A tryptophan, flanked in sequence by a histidine and a leucine, marks this site on the TfoX C-terminal domain-containing protein from Microvirga.

Target sequence: MSDAPVETLPGIGPVTQGWLKEAGIRTEGELRTIGGVEAYRRLKFMVPRQVNLNALYALEAALRGCHWLDLPQDVKAALQQQAKTIDEALRRGTAARCAIP

Starting minibinder, 65 residues: SPIAKALEALYESNPGTDPATFNEVSKDVVEYFKKKGASKKELKKLKKALKIMEKFIKKQWKLQN

Predicted complex (target, then binder):
Amino acid sequence: MSDAPVETLPGIGPVTQGWLKEAGIRTEGELRTIGGVEAYRRLKFMVPRQVNLNALYALEAALRGCHWLDLPQDVKAALQQQAKTIDEALRRGTAARCAIP
Amino acid sequence: SPIAKALEALYESNPGTDPATFNEVSKDVVEYFKKKGASKKELKKLKKALKIMEKFIKKQWKLQN
Repeated sequence: MSDAPVETLPGIGPVTQGWLKEAGIRTEGELRTIGGVEAYRRLKFMVPRQVNLNALYALEAALRGCHWLDLPQDVKAALQQQAKTIDEALRRGTAARCAIP
Repeated sequence: SPIAKALEALYESNPGTDPATFNEVSKDVVEYFKKKGASKKELKKLKKALKIMEKFIKKQWKLQN
């Protein structure tokens, strides 16, 4: 398990590094423990206007040691579906609160 | 082509994102193709397409704010 700071991960740029640190995900080991999808969910909750599907691709690719453009198409499709489910759940939570006067 | 597929992936994964985040991803894509040995002509076409997308992103971002 790596204690390496998240800023050393390939494909994780300065913006995503900042989001991860703000969310308390400081090391590769911590990111690997929760996984890319759960990290995406936390980031999307925290910064919903900036965190998008590409962030999820980048997180998963970093854990795989590759560039997000090199993710297999079936992996991208699965990640896209997971992001859609998360995004919808977060919107439903917000909309449900606003829709009940 | 690989560049066309990358542009499609960017379009699909980044609608409505902020300009700074998009700019970071754009630079990442350019560096990816540089490492893959893309020609100067291919990189010029890529950078031109990315600039058009960035202008669209900036316009949509202003409309939301």

Every structure here is computed, and every statement about binding rests on a prediction rather than a measurement. Initially, binder helix 1 lies against that tryptophan, target W68, and helix 2 runs from target V15 to D70. The connecting loop meets target Q50 and N52. Each round mutates the template, the best design so far.

Round 1 makes D28→L in helix 2, and predicted binding is weaker. The aspartate hydrogen-bonds to target H67 and W68. Leucine touches target G11 and has a backbone hydrogen bond with H67, but loses the bond to W68. This spot seems to prefer a polar partner, and D28 stays.

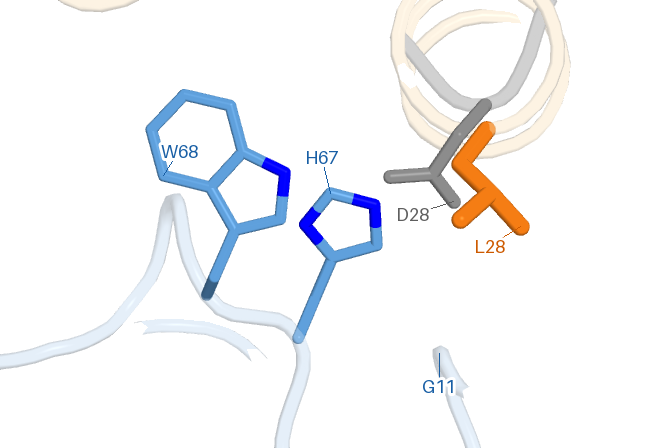
D28→L near target G11, H67 and W68, with the old side chain gray, the new one orange and target residues blue. In every panel, a dashed line is a polar contact in that particular model; a bond that most other predictions lack is treated as absent in the text.

Round 2 combines L10→F and Y32→R, which are predicted to diminish binding sharply. In the template, L10 rests on target W68, while Y32 lies against target H67, L69 and D70. The mutant cannot be placed reliably, so neither change can be singled out. Both are dropped.

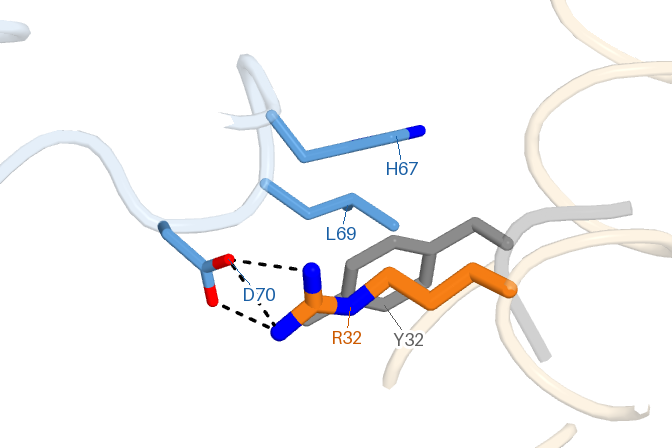
Y32→R beside target H67, L69 and D70.

With G16→Y and E24→M in round 3, predicted binding is essentially unchanged. Binder G16 only grazes target R49, and tyrosine finds no lasting partner. Methionine keeps the glutamate's packing against target V15, but loses its hydrogen bond to that backbone and its contact with target G13. Those interactions appear dispensable, and the template stands.

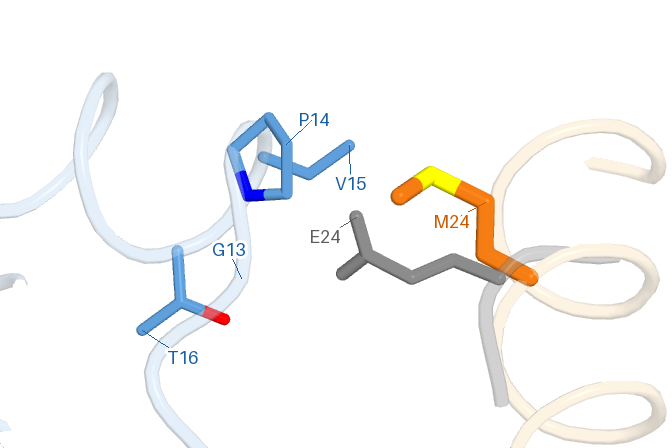
E24→M beside target G13, P14, V15 and T16.

Round 4 tries S13→F in helix 1, and predicted binding holds level. Like serine, phenylalanine touches target L53, N54 and Y57, and it adds contact with W68 and a backbone hydrogen bond to N52. Meanwhile binder W61 leaves target R49. A ring apparently fits without net benefit, and it is not adopted.

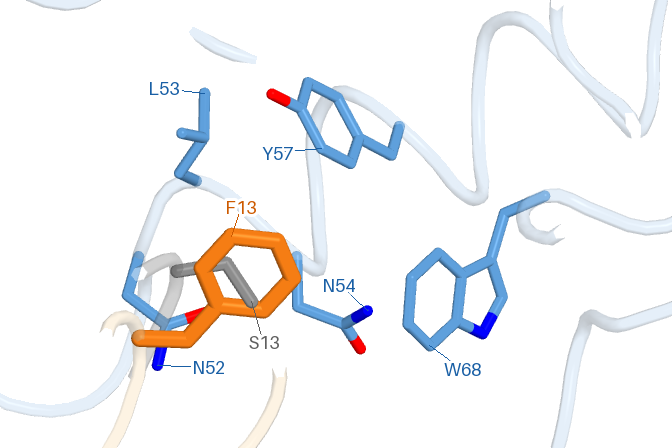
S13→F among target N52, L53, N54, Y57 and W68.

Round 5 brings L10→H, A20→E and V25→N, and the design is predicted to bind more tightly. Histidine only brushes target N54 and W68, where leucine packed against the tryptophan. Position 20 has no stable contact either way. Asparagine, like valine, sits against target N54, and its amide may suit that polar neighbor better, though the credit cannot be divided. Contacts with target L53, Q50 and G13 fall away. All three mutations enter the template.

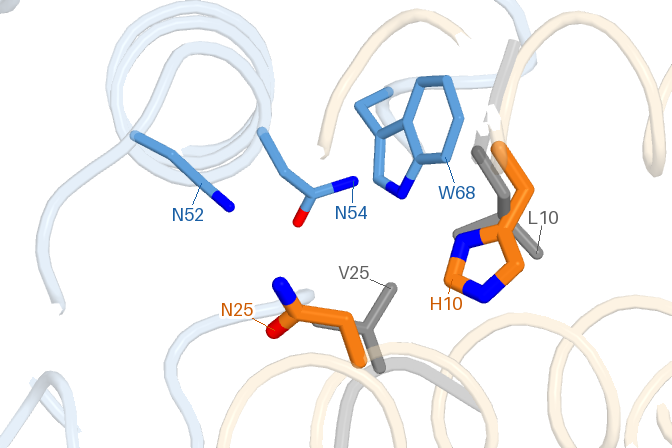
V25→N and L10→H near target N52, N54 and W68.

In round 6, A9→L with E12→M is predicted to bind far more weakly. Leucine keeps alanine's contact with target W68 and reaches K76, while methionine loses glutamate's faint touch on target L53. Binder W61 leaves target R49, but other contacts form, including a hydrogen bond from binder N25 to target N54. These shifts do not explain so large a drop. The pair is discarded.

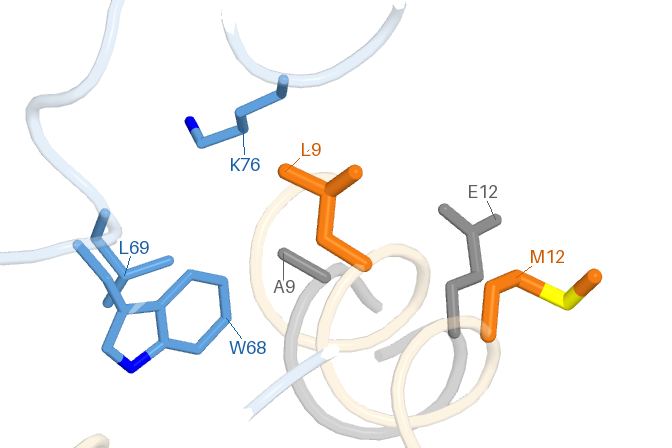
A9→L and E12→M with target W68, L69 and K76.

Round 7 pairs A9→Q with S13→A and is predicted to boost binding. Glutamine stays on target W68, extends to L69 and hydrogen-bonds to K76. Alanine gives up serine's side-chain hydrogen bond to target N54, keeps the bond between their backbones and the packing against N54 and Y57, and also touches W68. Binder N65 gains a hydrogen bond to target R49. Either mutation could be responsible, and both carry forward.

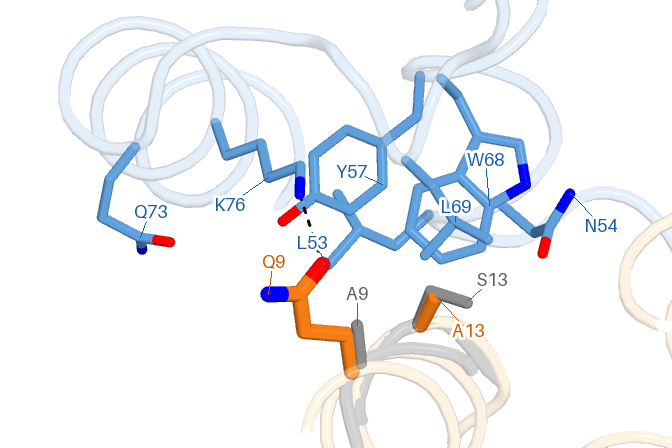
S13→A and A9→Q with target N54, Y57, W68, L69 and K76.

After A13→D in round 8, predicted binding is much weaker. Aspartate touches only target Y57, losing W68 and the backbone bond to N54. Binder A6 and Q9 also lose their packing in the target's W68 and L69 patch. A carboxylate is costly to shield from water, which may push helix 1 out of place. A13 remains.

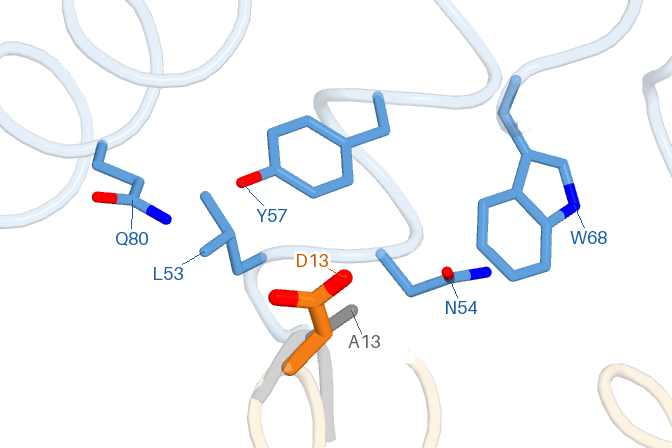
A13→D among target L53, N54, Y57 and W68.

Round 9 changes the loop with T17→N, which is predicted to diminish binding. Both residues hydrogen-bond to target N52, and asparagine also packs against it, but binder A13 slips off target W68. Branched threonine may hold the loop in a better shape, although the contacts leave this open. The template keeps T17.

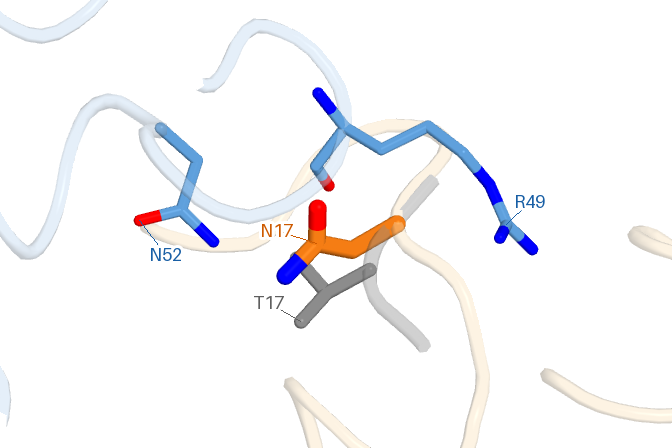
T17→N near target R49 and N52.

Round 10 introduces A13→K and N25→D, and the variant is predicted to bind much more weakly. Lysine preserves alanine's contacts and adds target L53, whereas aspartate loses asparagine's hold on target N54. Binder N14 stops bonding to target N52, and binder Q9 leaves target L69. Either new charge might be at fault, and neither is kept.

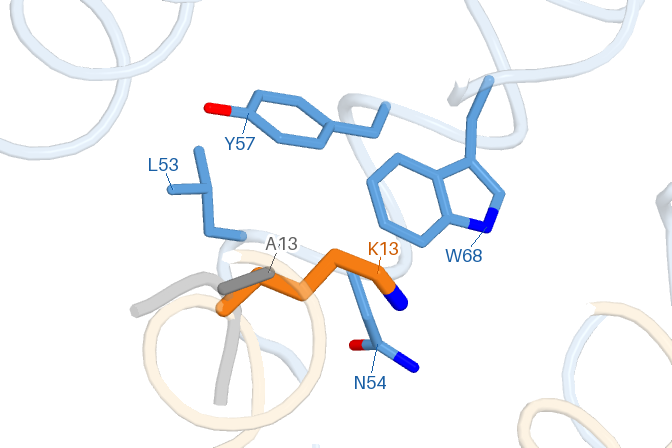
A13→K among target L53, N54, Y57 and W68.

For T21→V in round 11, predicted binding is stronger. This helix 2 threonine hardly reaches target Q50, while valine settles against both Q50 and W19. Trading a hydroxyl for a methyl of similar size plausibly suits the tryptophan's nonpolar ring. Binder D18 now touches and hydrogen-bonds to target Q50, and binder N14 packs against target N54. V21 joins the template.

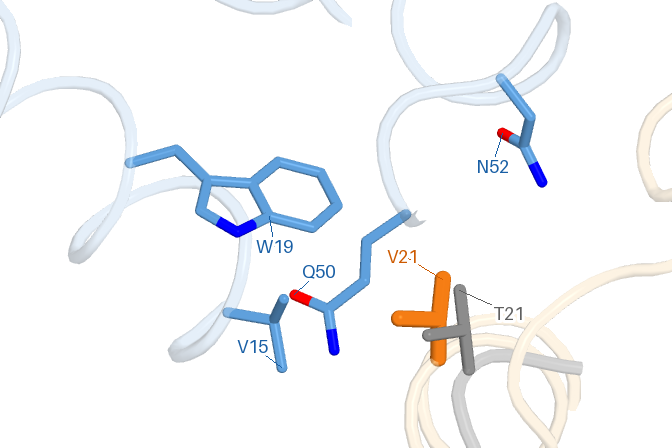
T21→V with target V15, W19, Q50 and N52.

Round 12 tests N25→L, and the design is predicted to bind more weakly. Leucine still contacts target N54, but binder N14 loses its hydrogen bonds to target N52 and N54. New contacts, from binder Q9 to target Q73 and binder P15 to target N52, apparently fail to compensate. N25 may support the surrounding amide network, and it is retained.

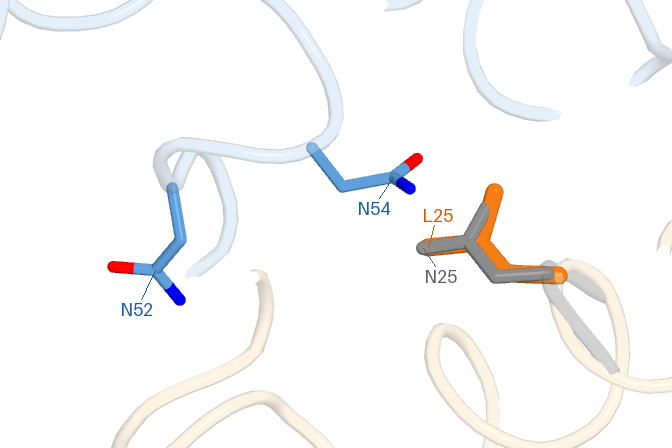
N25→L beside target N52 and N54.

In round 13, K5→N and N25→D are predicted to diminish binding greatly. Position 5 has no lasting target contact before or after. Aspartate stays against target N54, but binder N14 loses its hold there and binder Q9 leaves target L69. Because round 10 shares N25→D, that charge is the likelier cause, though it is not tested alone. The template is unchanged.

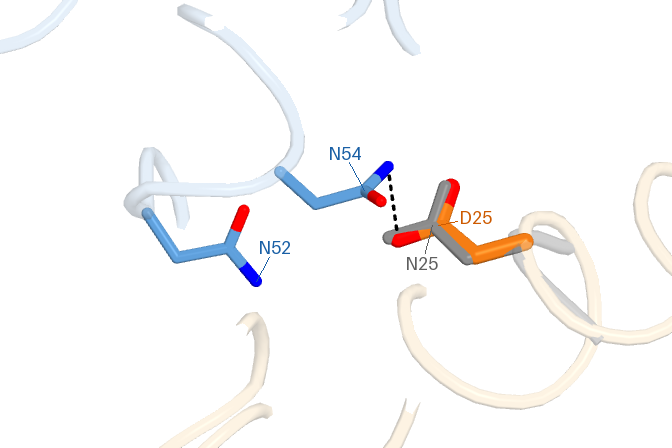
N25→D beside target N52 and N54.

Round 14 makes Y32→R by itself, and predicted binding is far weaker. Tyrosine covers target H67, L69 and D70 and hydrogen-bonds to D70; with arginine, no dependable binding arrangement emerges. Although arginine could in principle pair with D70, its flexible chain seems a poor substitute for the ring. This mutation may also account for round 2. Y32 stays.

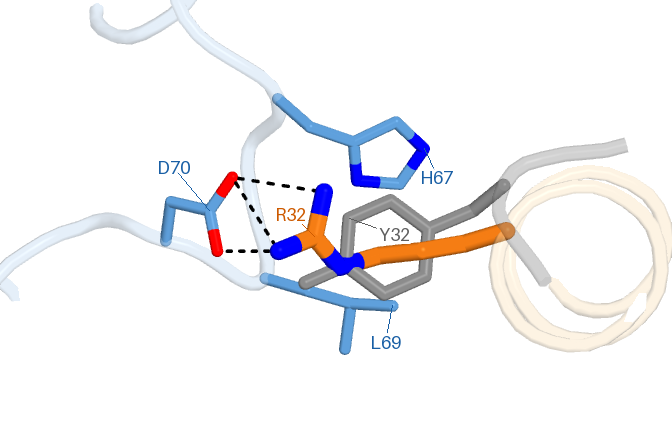
Y32→R near target H67, L69 and D70.

With Y32→F in round 15, predicted binding is about the same. Phenylalanine keeps the packing against target H67, L69 and D70 without the hydrogen bond, and binder V29 gains contact with L69. The ring therefore seems to matter more than the hydroxyl. The template retains tyrosine.

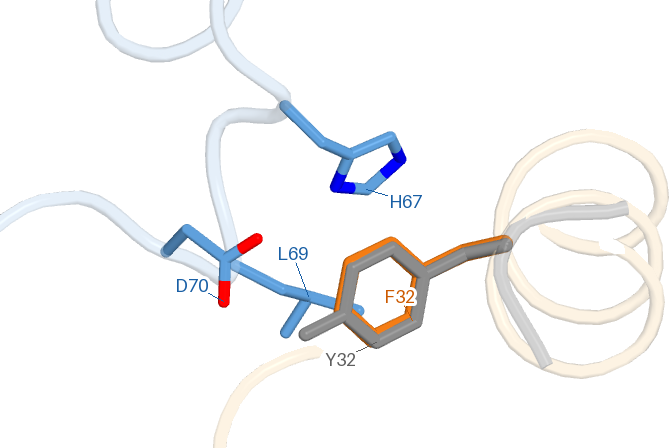
Y32→F near target H67, L69 and D70.

Round 16 applies Q9→A, leaving predicted binding much as it was. Alanine still touches target W68 but loses L69 and the hydrogen bond to K76, while binder V29 picks up L69. This suggests that S13→A drove the gain in round 7, although the template has changed since then. Q9 is kept.

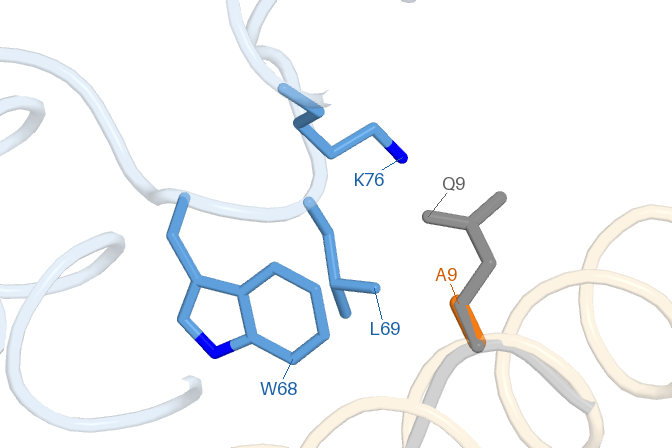
Q9→A with target W68, L69 and K76.

The best design is the round 11 template, carrying A9→Q, L10→H, S13→A, A20→E, T21→V and V25→N. It is predicted to bind far more tightly than the starting design.

Final sequence: SPIAKALEQHYEANPGTDPEVFNENSKDVVEYFKKKGASKKELKKLKKALKIMEKFIKKQWKLQN

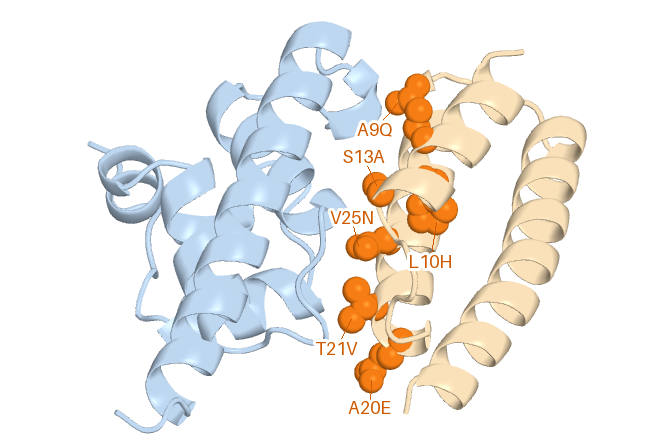
The final complex, with the target pale blue, the binder pale orange and side chains that differ from the start as orange spheres.

Against this target, the predictions favor nonpolar packing around a neutral, polar center. Binder position 32 needs an aromatic ring, tyrosine or phenylalanine, over target H67, L69 and D70. Valine suits position 21, beside target W19 and Q50. Alanine suits position 13, against target N54 and Y57, although bulk alone seems tolerated there. Position 9 accepts alanine or glutamine on target W68.

For the polar contacts, the predictions favor binder D28 at target H67, and binder T17 and N25 at target N52 and N54, with the hydrogen bonds of binder N14 intact. They disfavor arginine at 32, aspartate at 13, asparagine at 17, leucine at 25 or 28, and probably aspartate at 25. Leucine at 9 with methionine at 12 is also best avoided. Extra contacts alone do not ensure stronger predicted binding, so each mutation needs checking for what it does to its neighbors.